# Nanobody loops against a conserved Lentisphaera protein

Our target was a conserved protein from Lentisphaera, annotated as part of the complex ksgA operon.

Target sequence: MNKVSSENITEGIKIIADPVYQPYHSSEKEKRFLFSYEITIVNQSKVGVTLRSRMWKIINSDGEDKIIRGEGVVGEMPFIAPGESYKYTSFSILDTPFGTMEGFYILEREDGDIIQANINRFYLTAPITHK

Starting nanobody: QVQLQESGGGLVQAGGSLRLSCTYSGQSFSFVRIGWFRQAPGKERETVATINGILGVTQYADAVKGRFTISRDNAKDTVYLEMNSLKPEDTAVYYCASIDIRSGDDDFDNWGQGTQVTVSS

This is the structural model for those sequences.
């Protein structure tokens, strides 16, 4: 079975990543392969959490990596109550037609504990014209 | 060289409406995510709403869901914030900000000067 999305659970926090290739904003000639990815964070624990920071490791098919770190996501540090979820969309551009993304979020529980919620690797794959 | 210009702020009574505009003066507006943020005196700046140029996906802070609507007009390089059912708690300086998503980053790095919204009771 081909798996498009990735999923992982850390201490009751489920992270789902769903990548989609965006052909209208990509150019094989310019070596620009744009992907959207939708992240869903589901709090299956009994305590609220706040997303404080992110880390992404992005690897193209030439083996070149890029590390991105930052506070929050898309301009927010969302609070996710028990049983609730938070969903956002962001973008990644590769100079090769495929690669991978993986990383983690740092979440702070209302009781002060810190969770590193890992994001399982997912694959960025663009169709290319064969010659 | 990227500039963001807010307009449309003002004084309005509780329950009223305002429409804010954010005009982007740069290249490649379709690759730009625009966000509206606000900061009340003595408080930290908070996100109000964002919209991206690729898919038109919006995000809203819980406090404004159902009352505010963000939209974009790519022909005019402009993003709007339609604010309805305004409350005194919405009083703040409203900023628009942008990020070119080709940077690979989600952190907004270009900011407007802000426009004051004051909601009287």
């Amino acid at each position: 079975m081909n798996k498009v999305s990735s999923e992982n659970i850390t201490e009751g926090i489920k992270i789902i990543a769903d990548p989609v290739y965006q052909p209208y904003h990509s150019s094989e000639k310019e070596k620009r392969f744009l992907f959207s990815y939708e992240i869903t964070i589901v709090n299956q624990s009994k305590v609220g959490v706040t997303l404080r920071s992110r880390m992404w490791k992005i690897i193209n098919s030439d083996g070149e990596d890029k590390i991105i770190r930052g506070e929050g996501v898309v301009g927010e540090m969302p609070f996710i109550a028990p049983g609730e979820s938070y969903k956002y969309t962001s973008f990644s551009i590769l100079d090769t037609p495929f690669g991978t993304m993986e990383g983690f979020y740092i979440l702070e529980r209302e009781d002060g504990d810190i969770i590193q919620a890992n994001i399982n690797r997912f694959y960025l794959t663009a169709p290319i014209t064969h010659k | 060289q990227v500039q963001l210009q807010e307009s449309g702020g003002g004084l309005v009574q509780a329950g009223g409406s305002l429409r804010l505009s954010c005009t982007y003066s740069g290249q490649s507006f379709s690759f730009v995510r625009i966000g509206w943020f606000r900061q009340a005196p003595g408080k930290e700046r908070e996100t109000v709403a964002t919209i991206n140029g690729i898919l038109g996906v919006t995000q809203y802070a819980d406090a404004v869901k159902g009352r505010f609507t963000i939209s974009r007009d790519n022909a005019k390089d402009t993003v709007y914030l339609e604010m309805n059912s305004l409350k005194p708690e919405d009083t703040a300086v409203y900023y628009c900000a942008s990020i070119d998503i080709r940077s690979g980053d989600d952190d907004f790095d270009n900011w407007g000067q802000g426009t004051q919204v004051t909601v009287s009771s």

Every structure and binding effect you will meet here was computed, not measured.

## Around the target's Phe91 and His25

We began with L55Y in CDR2 and I101N in CDR3, numbering sequentially along each chain. With these substitutions, the binder was expected to bind far less tightly. Leu55 and Ile101 had both rested against the target's Phe91, and now no reliable pose emerged. Perhaps that aromatic ring suited compact, greasy neighbours better than bulky or polar ones. The starting nanobody remained our template, the design to build on.

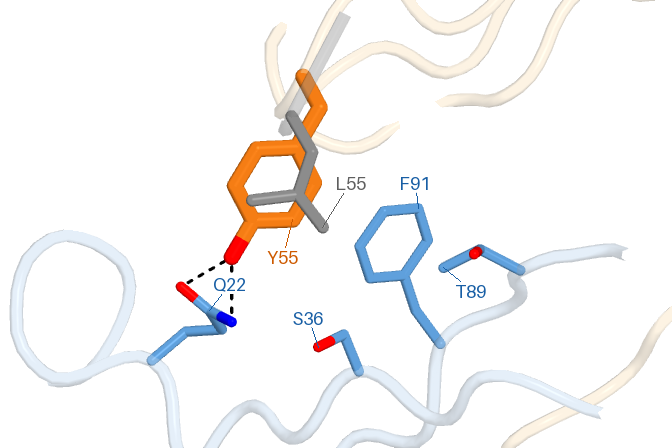
L55Y near target Gln22, Ser36, Thr89 and Phe91, with the old side chain gray, the new one orange and target residues blue. Dashes in these pictures mark polar contacts in a single prediction; some don't hold up in repeat predictions, and the text doesn't count them.

Next, S30E in CDR1 and I99Y in CDR3 were compared with the template, and predicted binding was better. Neither original residue had made steady contact. Glu30 now brushed the target's His25, and Tyr99 its Val74. Longer side chains may have extended the interface, though such light touches explain little. This design became the template.

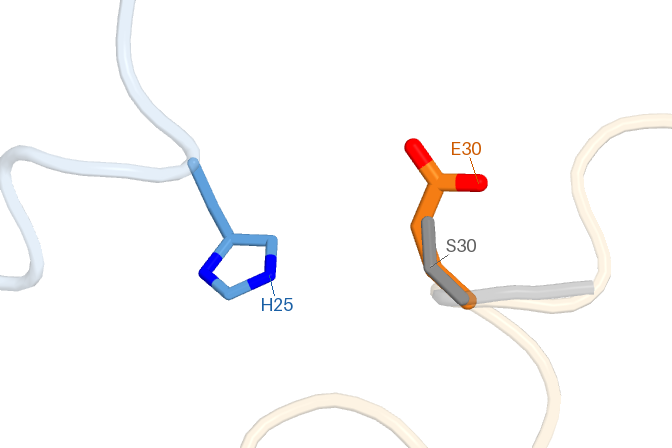
S30E beside target His25.

## CDR3 and its CDR2 neighbours

What happened with R102Y and D106G, both in CDR3, was that predicted binding went down. Tyr102 lay against the target's Ile93, as arginine had, and added a backbone hydrogen bond to its Lys66. Gly106, however, lacked the aspartate's hydrogen bond to target Ser90 and only grazed target Arg54. New contacts elsewhere apparently did not compensate, and we kept the template.

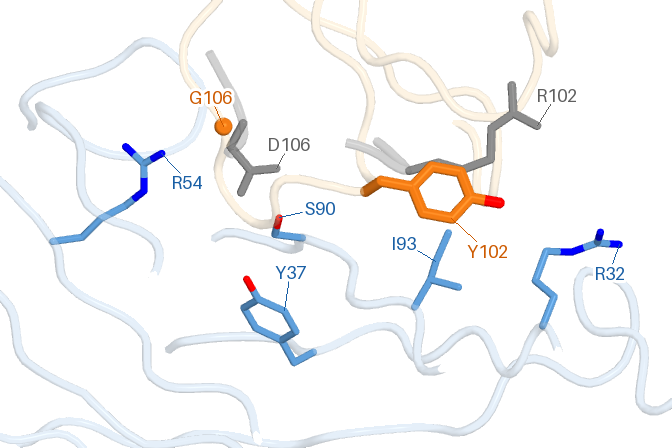
R102Y and D106G with target Arg32, Tyr37, Arg54, Ser90 and Ile93.

The design pairing D106G with another CDR3 substitution, S103T, was predicted to bind about as avidly as the template, which stayed. The bond to target Ser90 disappeared again, and Thr103 lost serine's faint touch on target Lys66, while binder Asp105 settled against target Ile68. So the Ser90 bond alone seemed insufficient to explain the previous result.

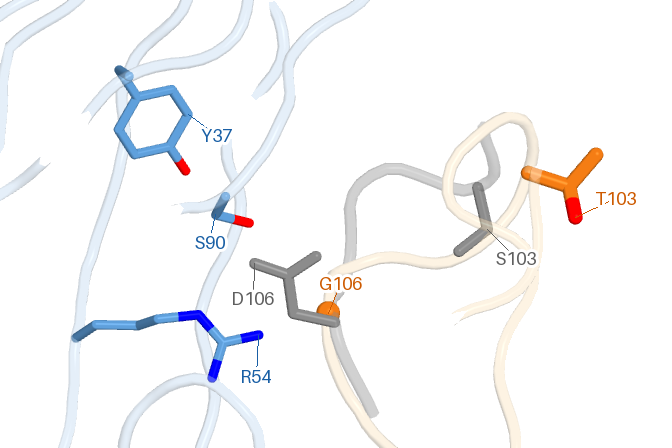
D106G and S103T with target Tyr37, Arg54 and Ser90.

With L55G in CDR2 and S103D in CDR3, the binder was expected to bind much less tightly. Neither new residue made steady contact, and binder Gln59 lost its hydrogen bond to target Tyr86. Leucine had covered part of the target's Phe91, whereas serine had scarcely reached its Lys66, so I suspect the missing hydrophobic side chain, although the two changes were not separated. The template stood.

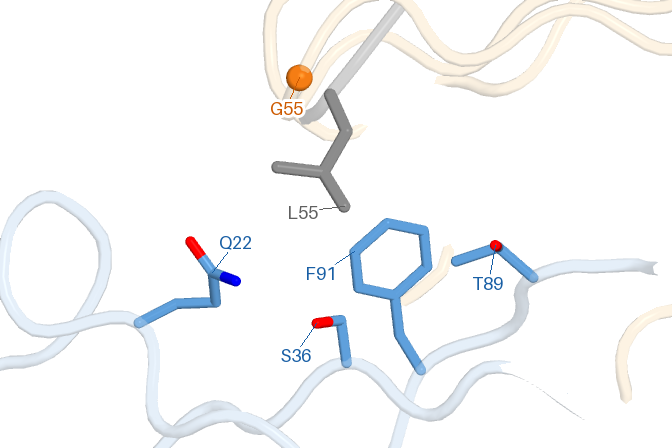
L55G near target Gln22, Ser36, Thr89 and Phe91.

We then compared N52A in CDR2, plus R102Y and D105G in CDR3, with the template. Computed binding was better. Ala52 kept asparagine's contact with target Phe91, without a polar amide against the ring. Tyr102 met the target's Arg32 and Ile93 and made a backbone hydrogen bond to its Lys66, while Gly105 gave up a backbone hydrogen bond to its Arg54. Elsewhere, binder Glu30 gained a hydrogen bond to target His25, and binder Gln59 lost its bond to target Tyr86. All three substitutions entered the template.

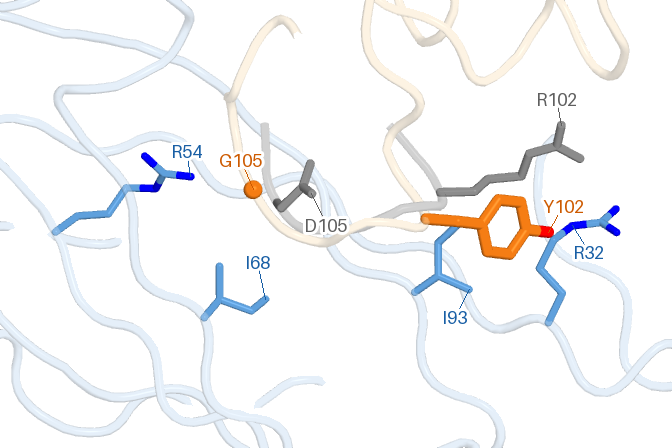
R102Y and D105G with target Arg32, Arg54, Ile68 and Ile93.

## CDR1 and the loops alongside it

With R33A in CDR1 and D106E in CDR3, predicted binding fell. Arg33 had lain against target Val74 and hydrogen-bonded to the backbone of target Thr89; alanine reached neither. Glu106 preserved the aspartate's contacts and added a salt bridge to target Arg54, which points to the missing arginine as the likelier cost. We carried neither forward.

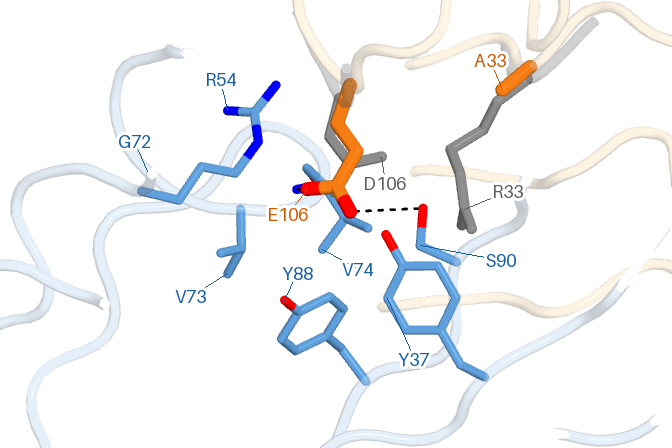
D106E and R33A with target Arg54, Val74, Tyr88 and Ser90.

The binder carrying F31G in CDR1 and I101E in CDR3 was predicted to bind far less avidly than the template. Glycine abandoned the phenylalanine's contacts with target Arg32 and Leu34. Glu101 still met target Phe91 but, unlike isoleucine, missed target Ile93, and binder Glu30 let go of target His25. Removing a ring and bringing a charge to a hydrophobic patch could both have hurt. The template was unchanged.

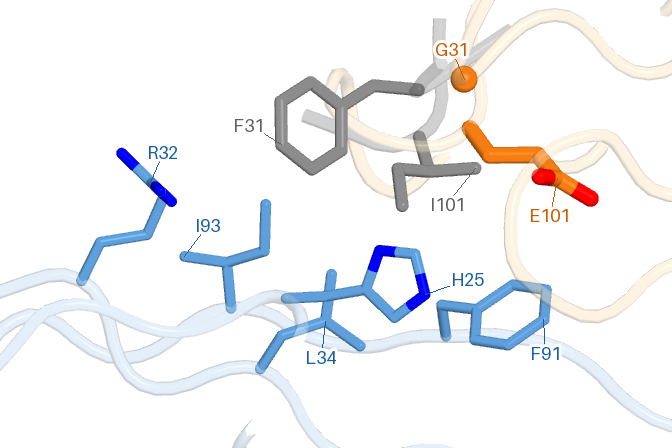
I101E and F31G with target His25, Arg32, Leu34, Phe91 and Ile93.

With R33L in CDR1 and S103N in CDR3, binding was expected to be much weaker, so the template stayed. The complex could not be modelled with confidence. Ser103 had only skimmed the target, but leucine's side chain could not replace Arg33's hydrogen bond to the target's Thr89 backbone, a plausible reason.

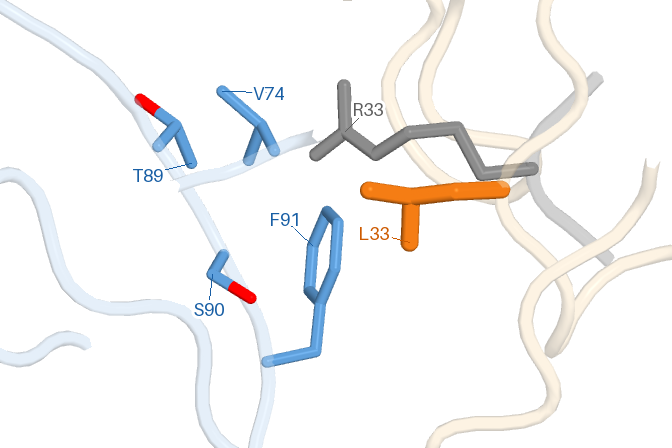
R33L near target Val74, Thr89, Ser90 and Phe91.

Then came one substitution in each CDR: E30P, A52F and D107H. Against the template, their predicted binding was far worse, and we set them aside. No dependable pose was found. In the template, Glu30 had hydrogen-bonded to target His25, Ala52 had sat against target Phe91, and Asp107 had formed a salt bridge with target Arg54. Lost polar pairing or crowding by phenylalanine could each have been responsible.

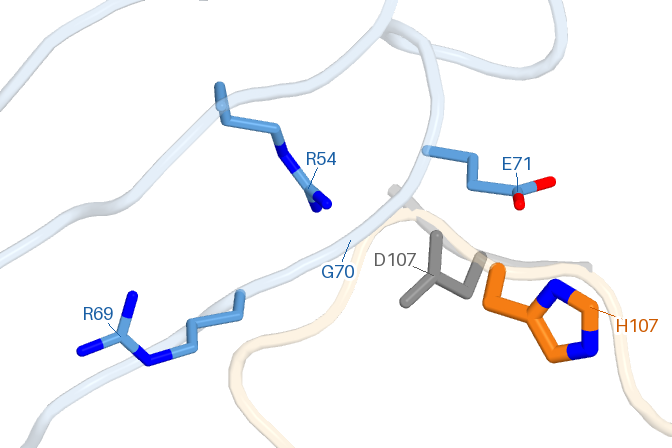
D107H near target Arg54, Arg69, Gly70 and Glu71.

## Across the face, from Leu34 to Arg54

With Q59F in CDR2, and G104W and D106Y in CDR3, predicted binding dropped sharply, leaving the template in place. Gln59 had hydrogen-bonded to the target's Lys87 backbone, Gly104 had lain near its Lys66 and Ile68, and Asp106 had bonded to its Ser90 and Val74 backbone. The aromatic replacements may have been too large, but without a trustworthy pose we could not tell.

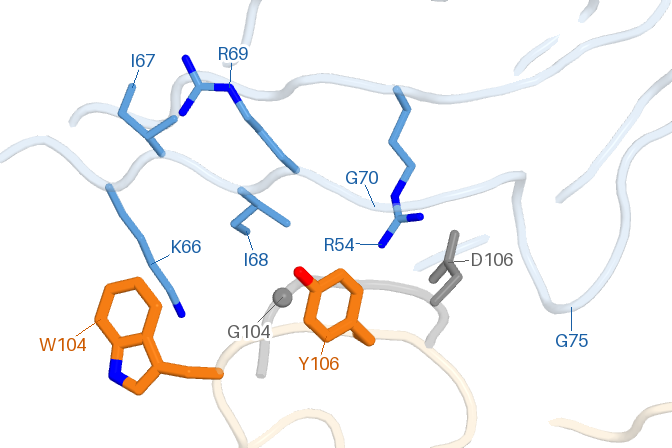
D106Y and G104W laid onto the template's pose, with target Arg54, Lys66, Ile68 and Gly75.

The design with I54V and L55T in CDR2 and G104R in CDR3 was predicted to bind far less avidly, and was not kept. Its placement was uncertain. Binder Ile54 had contacted target His25, Leu34 and Phe91, and binder Leu55 had met target Gln22 and Phe91. Shorter side chains may have uncovered that patch, while Arg104 may have brought a positive charge too near target Lys66.

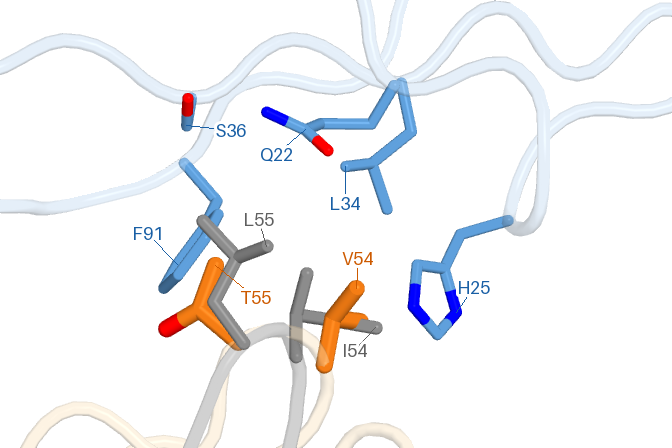
I54V and L55T laid onto the template's pose, with target Gln22, His25, Leu34 and Phe91.

With E30H and R33H in CDR1 and D106N in CDR3, the binder was expected to bind much less tightly, and again had no convincing pose. The original side chains had all been charged, hydrogen-bonding to the target's His25, Thr89 and Ser90, respectively. Their largely neutral replacements perhaps lacked the reach or charge to maintain that network. We retained the template.

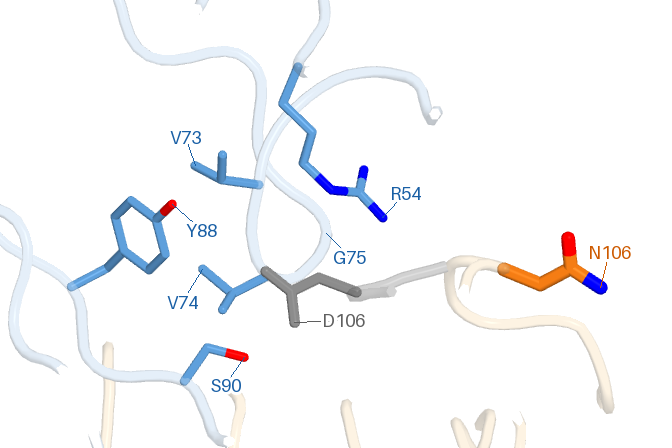
D106N laid onto the template's pose, with target Arg54, Val74, Tyr88 and Ser90.

The CDR3 reversions Y102R and G105D were compared with the template, and computed binding was about equivalent. Arg102 kept the contact with target Ile93 but lost target Arg32, and binder Ser103 took over the backbone bond to target Lys66. Asp105, like glycine, only brushed target Arg54 and Ile68. Since N52A alone survived from the earlier trio, it probably supplied much of that gain. The template stayed.

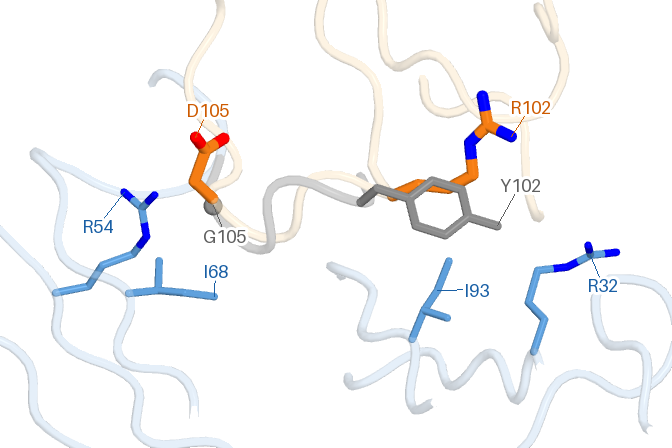
Y102R and G105D with target Arg32, Arg54, Ile68 and Ile93.

With I54L in CDR2 and D107S in CDR3, predicted binding went down. Binder Leu54 touched the same target residues as isoleucine: His25, Leu34 and Phe91. Ser107 could not sustain the salt bridge to target Arg54, the more evident loss, though binder Glu30 also loosened against target His25. Neither substitution was kept.

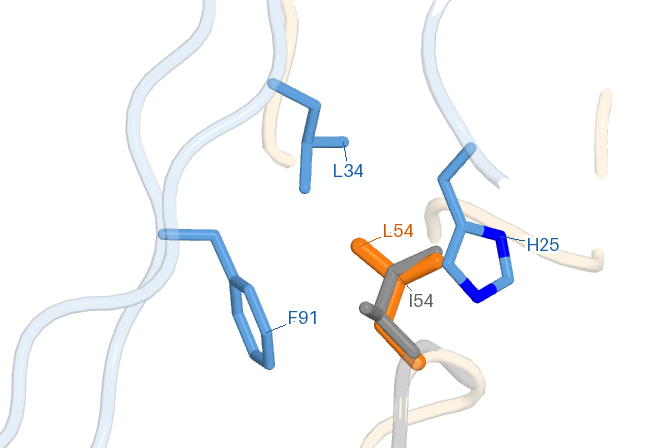
I54L with target His25, Leu34 and Phe91.

## What this target wants

The best design carried S30E, N52A, I99Y, R102Y and D105G, and was predicted to bind far better than the starting nanobody.

Final sequence: QVQLQESGGGLVQAGGSLRLSCTYSGQSFEFVRIGWFRQAPGKERETVATIAGILGVTQYADAVKGRFTISRDNAKDTVYLEMNSLKPEDTAVYYCASYDIYSGGDDFDNWGQGTQVTVSS

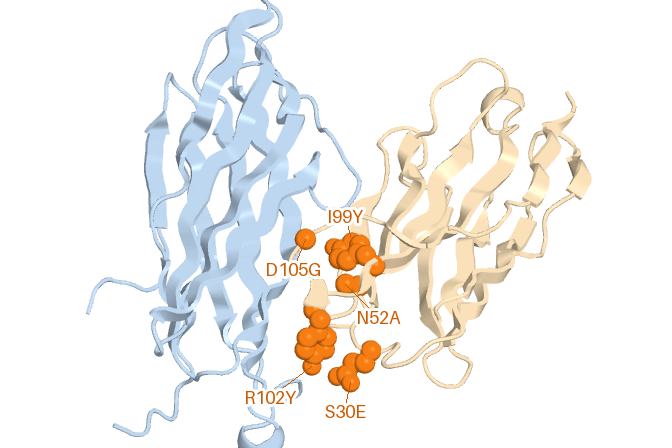
The whole final complex, with the target pale blue, the binder pale orange and side chains differing from the start as orange spheres.

Because substitutions came in groups, our lessons are inferences. The predictions favor hydrophobic cover for the target's Leu34, Phe91 and Ile93, supplied by binder Phe31, Ile54, Leu55 and Ile101, with a small alanine at binder position 52.

Around that patch, they favor binder Arg33 reaching the target's Thr89 backbone, binder Asp107 pairing with target Arg54, and binder Glu30 beside target His25. Binder positions 102 and 105 appeared more forgiving, and Asp106 could be spared in one setting.

The predictions argue against shrinking the large hydrophobic side chains, putting polar groups against target Phe91, replacing binder Arg33 or Asp107, and crowding binder positions 52 or 104 with bulky residues.